Biochemist: The target is Photosystem I reaction center subunit IV from a eukaryote, possibly just one domain of it, and the binder is a nanobody.

Target: MSEQDNFIEKGSKVKILRSESYWYQDSGTVLKVESDSNCIYPVLVRFDKVNYAGVNTNSFSKQELSFIS

Starting design: QVQLVETGGGLVQAGGSLRLSCVASGGTSSIVTVGWFRQAPGKERDFVAFIIWSDGKAYYQDSVKGRFTISRDNAKNTVYLQMNSLKPEDTAVYYCKADVRIPGNPSGNWEVWGRGTLVTVSS

Here is the predicted structure of the unmutated complex.
């Protein structure tokens, strides 16, 4: 269990730690945390800028995120 | 699990052409998009082009439109980047990237990269 997981909820600001992500080390806002235990990447994050495909969200696990505020 | 391998890089004179290949293996039915990115020495990784896996529609960075063509060979699970009218500014390591559906997730993609292939364009 990670202490930062207790702070990650809808509205949280987070930094992306998934090194292969287009948004690696960028920040975003949590839109939703899926409650379904079968959902292995439950944290939906929105970014201020869109990627190359016009998409401004992606889903992450809590361990791929660092709480900012 | 999707894996990507790039080939086709090399040294070419300005005005010349190269074709890069990106071979996808593993769970390729889960691929949503495949794209090419490039990173020149001392610069950030930059978008070049992407193709939608299901229908083959292609999209390009403005600086390469008309010179580069991305395409897919369905039978070979391979994406190509045809690079024509090459300029010294095109010198970079070129990376293939796939956006892949996450099994059991209502949204979101895994982001998978190849190891890269070096393209050098001499003046």
């Amino acid at each position: 269990m990670s202490e930062q997981d207790n702070f990650i909820e809808k509205g949280s600001k987070v930094k992306i730690l998934r090194s292969e992500s287009y948004w690696y080390q960028d920040s975003g806002t949590v839109l939703k945390v899926e409650s379904d235990s079968n959902c292995i990447y439950p944290v939906l994050v929105r970014f201020d800028k869109v990627n190359y495909a016009g998409v401004n969200t992606n889903s992450f696990s809590k361990q791929e995120l660092s709480f900012i505020s | 699990q999707v894996q990507l391998v790039e080939t086709g890089g090399g040294l070419v004179q300005a005005g010349g052409s190269l074709r890069l290949s990106c071979v996808a293996s593993g769970g390729t039915s889960s691929i949503v998009t495949v794209g090419w990115f490039r990173q020149a020495p001392g610069k950030e990784r930059d978008f070049v082009a992407f193709i939608i896996w299901s229908d083959g529609k292609a999209y390009y960075q403005d600086s390469v439109k008309g010179r580069f063509t991305i395409s897919r060979d369905n039978a070979k699970n391979t994406v190509y980047l045809q690079m024509n009218s090459l300029k010294p500014e095109d010198t970079a390591v070129y990376y293939c990237k796939a956006d892949v559906r996450i099994p059991g997730n209502p949204s979101g993609n895994w982001e998978v990269w190849g190891r890269g292939t070096l393209v050098t364009v001499s003046s």

How does the nanobody sit?

Structural biologist: Mostly on its CDR3, with residues numbered sequentially along each chain. Its Ile102, Asn105 and Trp110 gather around target Tyr41, while Glu111 forms a salt bridge with target Arg18. Target Tyr52 lies against framework Phe37 and Phe47 and CDR2 Phe50, and hydrogen-bonds to CDR3 Lys97 and Asp99. These structures, and every verdict on whether binding rises, falls or holds, are computed rather than measured.

Biochemist: The baseline is the best design so far, initially this one. Binder Asn105 rests against target Tyr41 and hydrogen-bonds to its backbone. Does Asn105→Leu make the nanobody stickier?

Structural biologist: No, it is predicted to be far less sticky, with no reliable bound arrangement. Leucine is similar in size but has no polar group, so the missing hydrogen bond may be responsible.

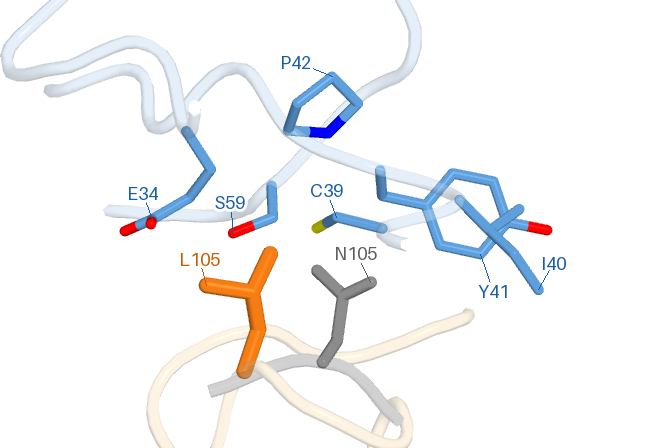
Asn105→Leu near target Tyr41 and Ser59, with the old side chain gray, the new one orange and target residues blue. These views use one predicted model apiece and draw its polar contacts as dashes; the description keeps to bonds found in a majority of the models.

Biochemist: Binder Trp110 also lies against target Tyr41 and hydrogen-bonds to it. What would you expect from Asn105→Tyr together with Trp110→Tyr?

Structural biologist: Probably stronger binding, and this pair becomes the baseline. The nanobody shifts. Tyr105 lies against target Glu34, Asp36 and Cys39 and hydrogen-bonds to Asp36, while Tyr110 stays on Tyr41 without a hydrogen bond. Binder Pro106 and Ser107 lose contacts, but Asn109 gains backbone hydrogen bonds to target Ser59. The new grip on the acidic loop may help, though this trial cannot separate the two substitutions.

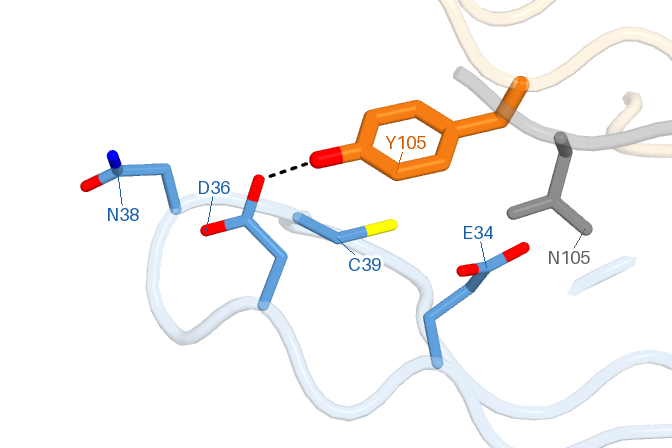
Asn105→Tyr beside target Glu34, Asp36 and Cys39.

Biochemist: Binder Asn109 now holds target Ser59 through its backbone. Does Asn109→Ser bind more or less avidly than the baseline?

Structural biologist: Much less avidly, by prediction, and no convincing complex emerges. Serine has the same backbone groups, so those bonds don't explain the loss. The asparagine side chain may help shape the loop.

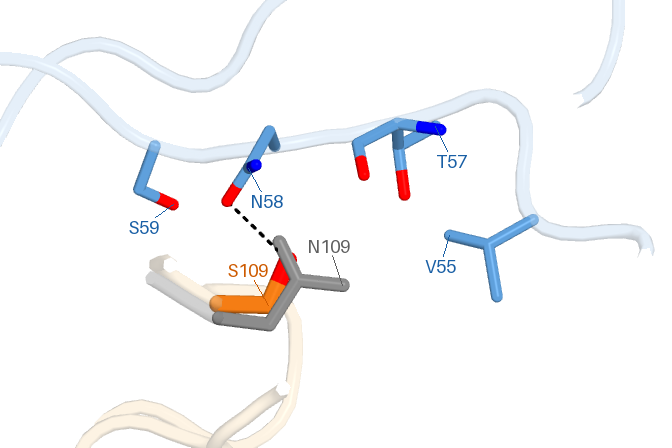
Asn109→Ser near target Thr57, Asn58 and Ser59.

Biochemist: Binder Tyr110 leans on target Tyr41. Would Tyr110→Ser change binding?

Structural biologist: Yes, the modelled binding is far weaker. Serine only grazes Tyr41, the nanobody moves, and its Asn109 trades the bonds to target Ser59 for one to Asn58. Such a small side chain probably offers the target's ring too little surface.

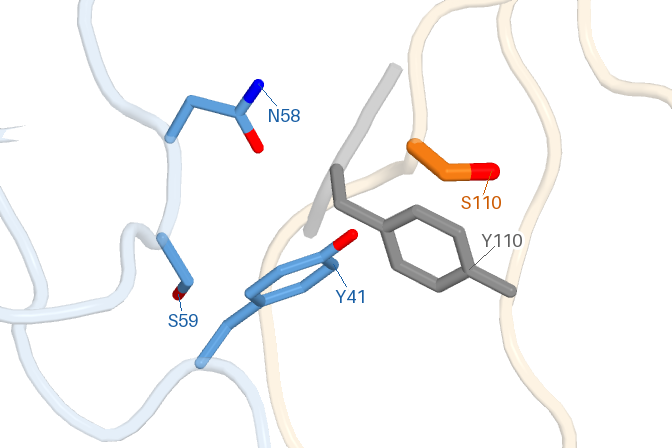
Tyr110→Ser with target Tyr41, Asn58 and Ser59.

Biochemist: Binder Glu111 touches target Ser21 and Asn58, and hydrogen-bonds to Ser21 and the Tyr22 backbone. Is the nanobody stickier with both Tyr110→Ser and Glu111→Gln?

Structural biologist: No, it is expected to be much less sticky and cannot be placed with confidence. Ser110 was already damaging alone, so the cost of removing the charge at 111 is unclear.

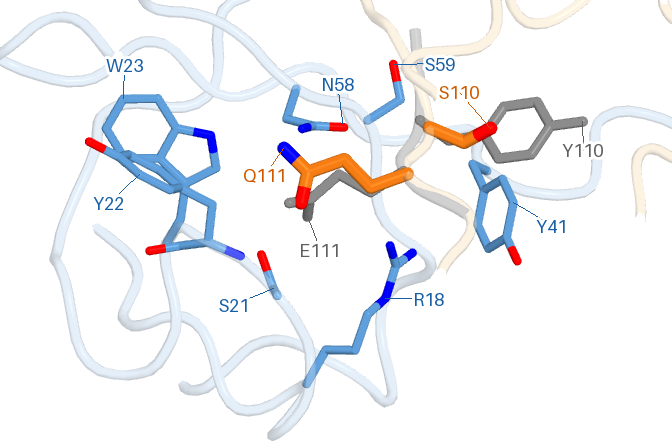
Tyr110→Ser and Glu111→Gln among target Arg18, Ser21, Tyr22 and Tyr41.

Biochemist: What should Tyr110→Leu do, putting a branched hydrocarbon where the ring meets target Tyr41?

Structural biologist: Probably weaken binding greatly. Leucine still contacts Tyr41, but the nanobody shifts, its Tyr105 leaves target Asp36, and its Asn109 loses the backbone-to-backbone bond with Ser59. Hydrophobic contact alone seems insufficient; a flat ring may set the loop's position better.

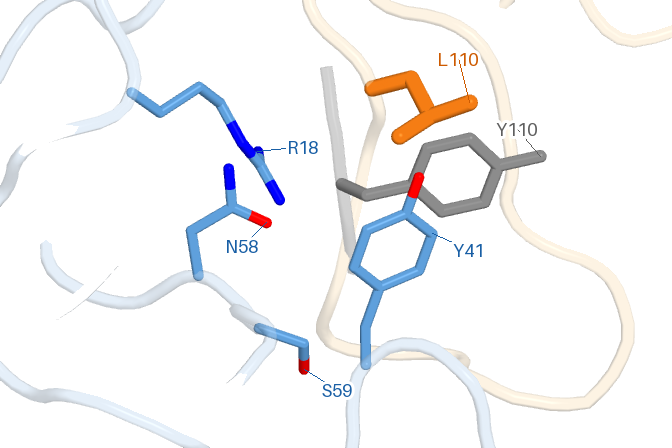
Tyr110→Leu with target Arg18, Tyr41 and Asn58.

Biochemist: Binder Tyr105 sits on target Glu34, Asp36 and Cys39. Does the reversion Tyr105→Asn bind more or less avidly?

Structural biologist: Far less avidly in the prediction. Asn105 returns to target Tyr41, and binder Pro106 and Ser107 recover earlier contacts, while Asn109 lets go of Ser59. Since Tyr110 is still present, this isolates Tyr105 as important to the baseline, probably because it reaches the acidic loop.

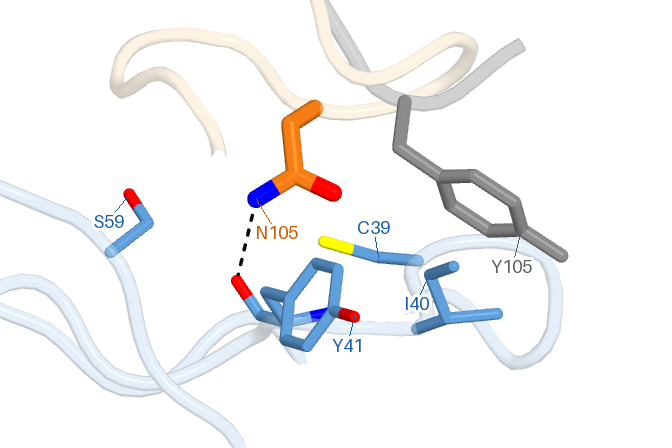
Tyr105→Asn near target Cys39, Ile40 and Tyr41.

Biochemist: Would Tyr110→His, a different ring against target Tyr41, make any difference?

Structural biologist: Yes, it is predicted to bind more strongly, and His110 joins Tyr105 in the baseline. Histidine keeps the contact with Tyr41 and adds a hydrogen bond to it. Like the original tryptophan, it has a ring nitrogen, and combining a flat face with that polar group likely suits a tyrosine partner.

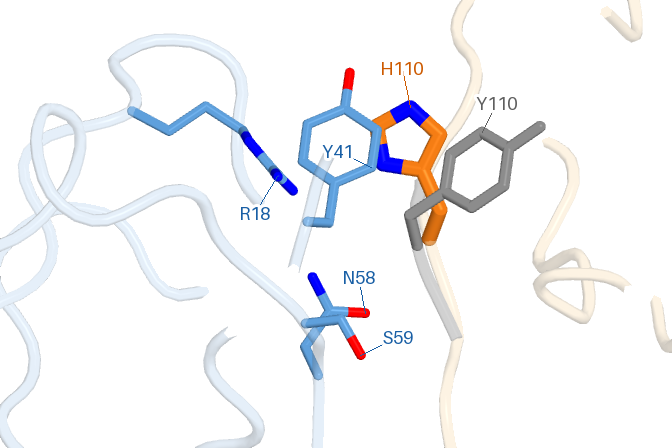
Tyr110→His with target Tyr41, Asn58 and Ser59.

Biochemist: Binder Asp99 hydrogen-bonds to target Tyr52, as His110 does to Tyr41. Do Asp99→Met and His110→Asn together make it stickier?

Structural biologist: No, predicted binding falls steeply, leaving no dependable placement. Methionine removes a carboxylate and asparagine removes a ring. Either could be responsible.

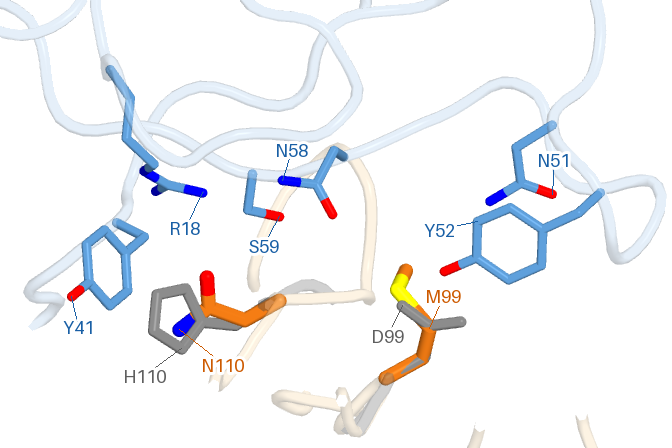
Asp99→Met and His110→Asn near target Tyr52 and Tyr41.

Biochemist: Binder Ile102 also presses on target Tyr41. What do you expect of Ile102→Val?

Structural biologist: Probably much weaker binding. Valine makes no consistent contact with the target. It is just one carbon shorter, which suggests that isoleucine's full reach is needed.

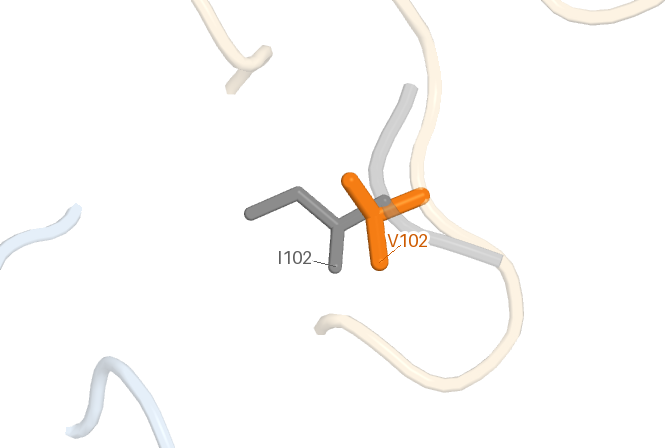
Ile102→Val in close-up, with no target residue near enough to be drawn.

Biochemist: In this baseline, binder Asn109 hydrogen-bonds to target Thr57, both side chain and backbone, as well as to Ser59. Is Asn109→Ser more or less avid here?

Structural biologist: Much less avid, as modelled. Serine keeps the backbone bonds to Ser59 but loses Thr57, and binder His110 loses its hydrogen bond to Tyr41 while its backbone finds Asn58. The amide probably both reaches Thr57 and positions the neighboring residue. A structural role would also fit serine's poor showing in the earlier baseline.

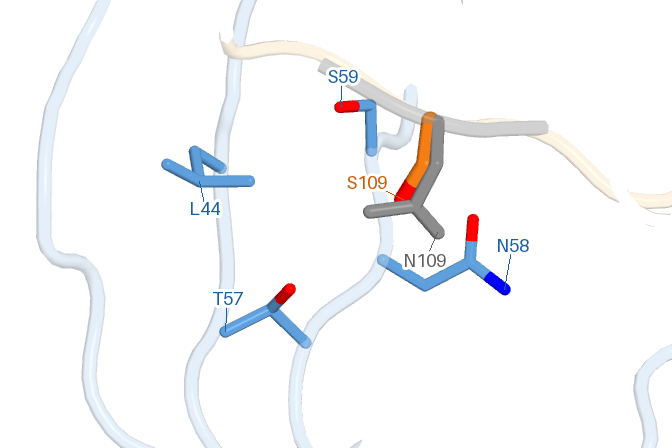
Asn109→Ser with target Leu44, Thr57, Asn58 and Ser59.

Biochemist: Would Asp99→Phe, replacing the binder's hydrogen-bond partner for target Tyr52, alter binding?

Structural biologist: Yes, it is computed to be far weaker, with no trustworthy complex. Tyr52 already has three binder phenylalanines around it, and seems to need a small polar partner here more than another ring.

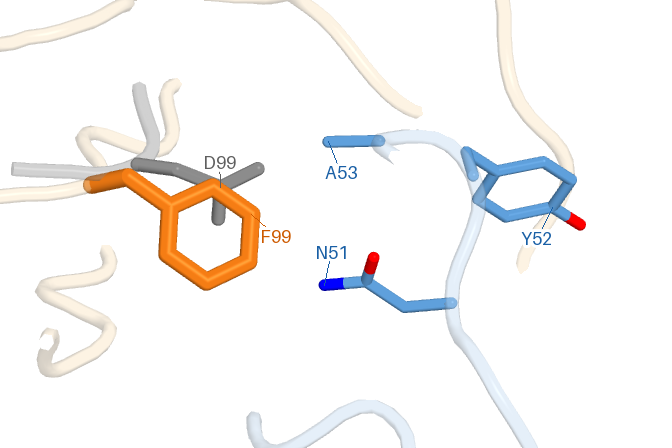
Asp99→Phe near target Asn51, Tyr52 and Ala53.

Biochemist: Does Asn109→Asp, at the binder's contact with target Thr57 and Ser59, make it stickier?

Structural biologist: No, far less sticky by prediction, and its position becomes uncertain. Aspartate has nearly the same shape, but is charged and lacks the amide's hydrogen-bond donor. Together with serine, this suggests that both length and a neutral amide matter.

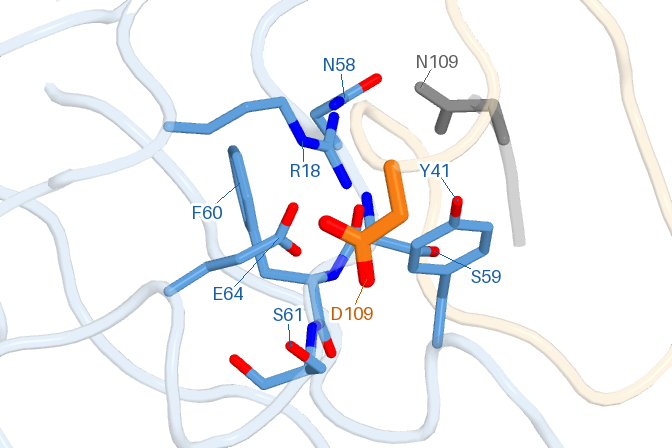
Asn109→Asp near target Asn58, Ser59 and Glu64.

Biochemist: What would Tyr105→Met do, given that the binder's tyrosine touches target Glu34, Asp36 and Cys39?

Structural biologist: Probably weaken binding considerably. Methionine settles on target Tyr41 and Ser59 instead. The nanobody shifts, its Asn109 loses bonds to Thr57 and Ser59, and its Phe37 leaves target Tyr22. Leucine, asparagine and methionine all lack the long, rigid reach to a hydroxyl that seems to suit Asp36.

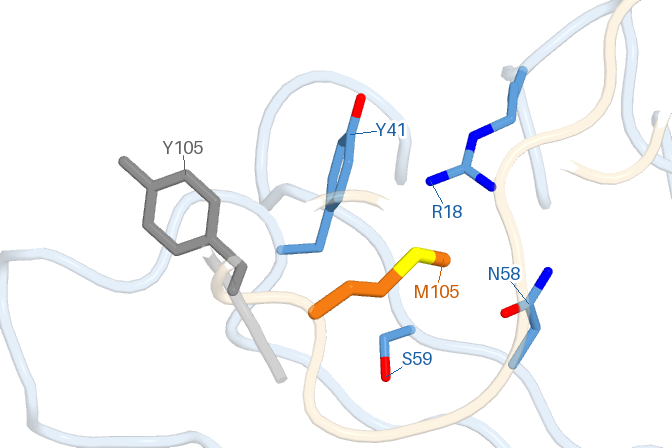
Tyr105→Met near target Tyr41, Asn58 and Ser59.

Biochemist: Binder Ser107 just brushes target Leu44, while Asn109 holds Thr57 and Ser59. Is Ser107→Asn with Asn109→Phe more or less avid?

Structural biologist: The prediction is far less avid, without a credible bound position. Phenylalanine cannot make the amide's hydrogen bonds, but the pair doesn't reveal which substitution does the harm.

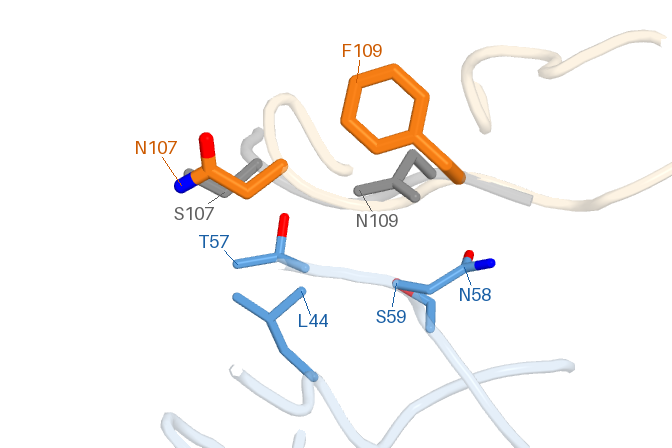
Ser107→Asn and Asn109→Phe near target Leu44, Thr57 and Ser59.

Biochemist: Binder Lys97 hydrogen-bonds to target Tyr52. Would Lys97→Val bind any differently?

Structural biologist: Yes, much more weakly in the model, which finds no convincing fit. Valine is short and nonpolar, so it presumably leaves Tyr52 without one of its polar partners.

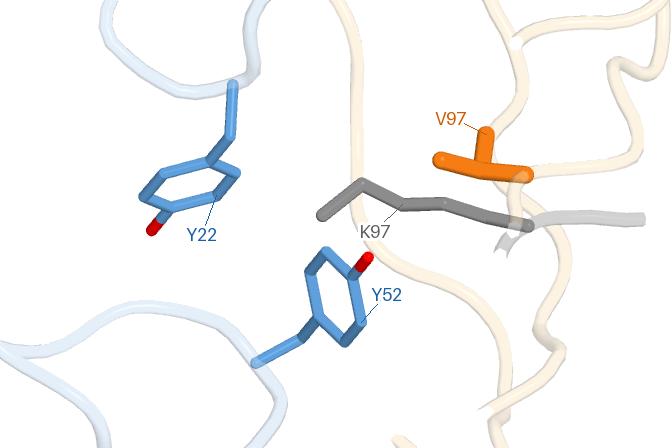
Lys97→Val with target Tyr22 and Tyr52.

Biochemist: Does Ser107→Asn alone, at that faint contact with target Leu44, make the nanobody stickier?

Structural biologist: No, it is predicted to be far less sticky, and no reliable complex forms. The contacts don't explain this; perhaps the loop needs a small residue there. It also means the earlier paired loss cannot be pinned on Phe109.

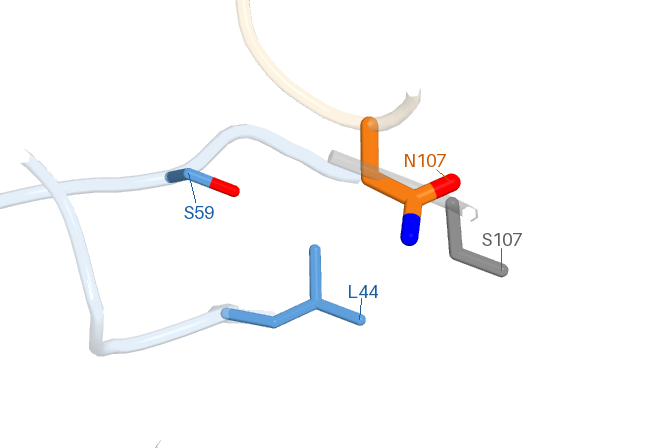
Ser107→Asn beside target Leu44 and Ser59.

Biochemist: Binder Lys97 bonds to target Tyr52, and Glu111 to Arg18, Ser21, Tyr22 and Asn58. What do you expect from Lys97→Ile with Glu111→Gln?

Structural biologist: Probably a large loss of binding, with the nanobody's placement unresolved. Isoleucine, like valine, cannot supply lysine's hydrogen bond, and glutamine cannot form the salt bridge to Arg18. Their separate costs remain unknown.

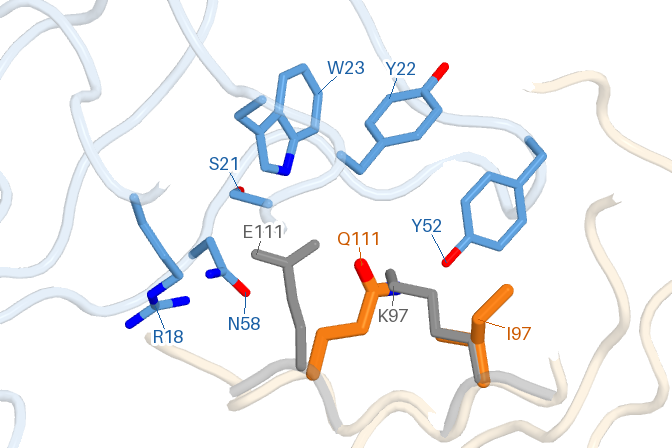
Lys97→Ile and Glu111→Gln near target Arg18, Ser21, Tyr22 and Tyr52.

Biochemist: Which design comes out best overall?

Structural biologist: The one carrying Asn105→Tyr and Trp110→His. It is predicted to bind far better than the start, although its modelled interface is only moderately certain.

Final design: QVQLVETGGGLVQAGGSLRLSCVASGGTSSIVTVGWFRQAPGKERDFVAFIIWSDGKAYYQDSVKGRFTISRDNAKNTVYLQMNSLKPEDTAVYYCKADVRIPGYPSGNHEVWGRGTLVTVSS

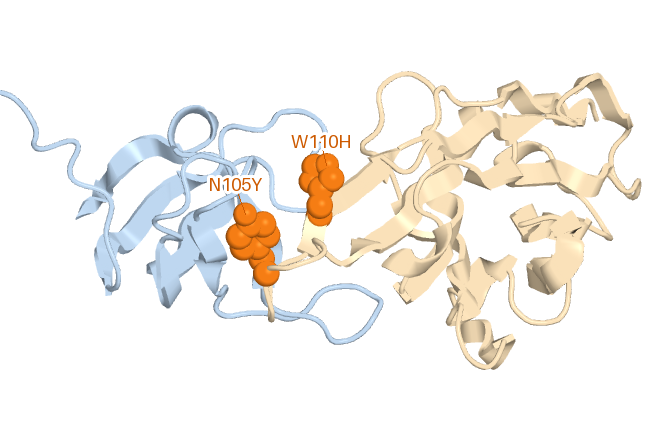
The whole final complex, with the target pale blue, the binder pale orange and the side chains that differ from the start as orange spheres.

Biochemist: So what does this target want from a binder?

Structural biologist: The predictions favor close attention to two target tyrosines. For Tyr41, they prefer isoleucine at binder position 102 and a ring at 110, where histidine, which also hydrogen-bonds, beats tyrosine. For Tyr52, they favor keeping polar Lys97 and Asp99, alongside Phe37, Phe47 and Phe50, which were never varied.

They also favor tyrosine at binder position 105 to reach the target's Glu34, Asp36 and Cys39, asparagine at 109 for the Thr57 to Ser59 strand, and serine at 107. Binder Glu111 and Trp113 engage the target's Arg18 to Tyr22 loop, though Glu111 was changed only in pairs and Trp113 not at all.

They argue against hydrophobic replacements for the polar partners of Tyr52, against leucine or methionine at 105, and against losing the ring at 110. Even substitutions that look conservative, such as Ile102→Val and Asn109→Asp, carry a large predicted cost.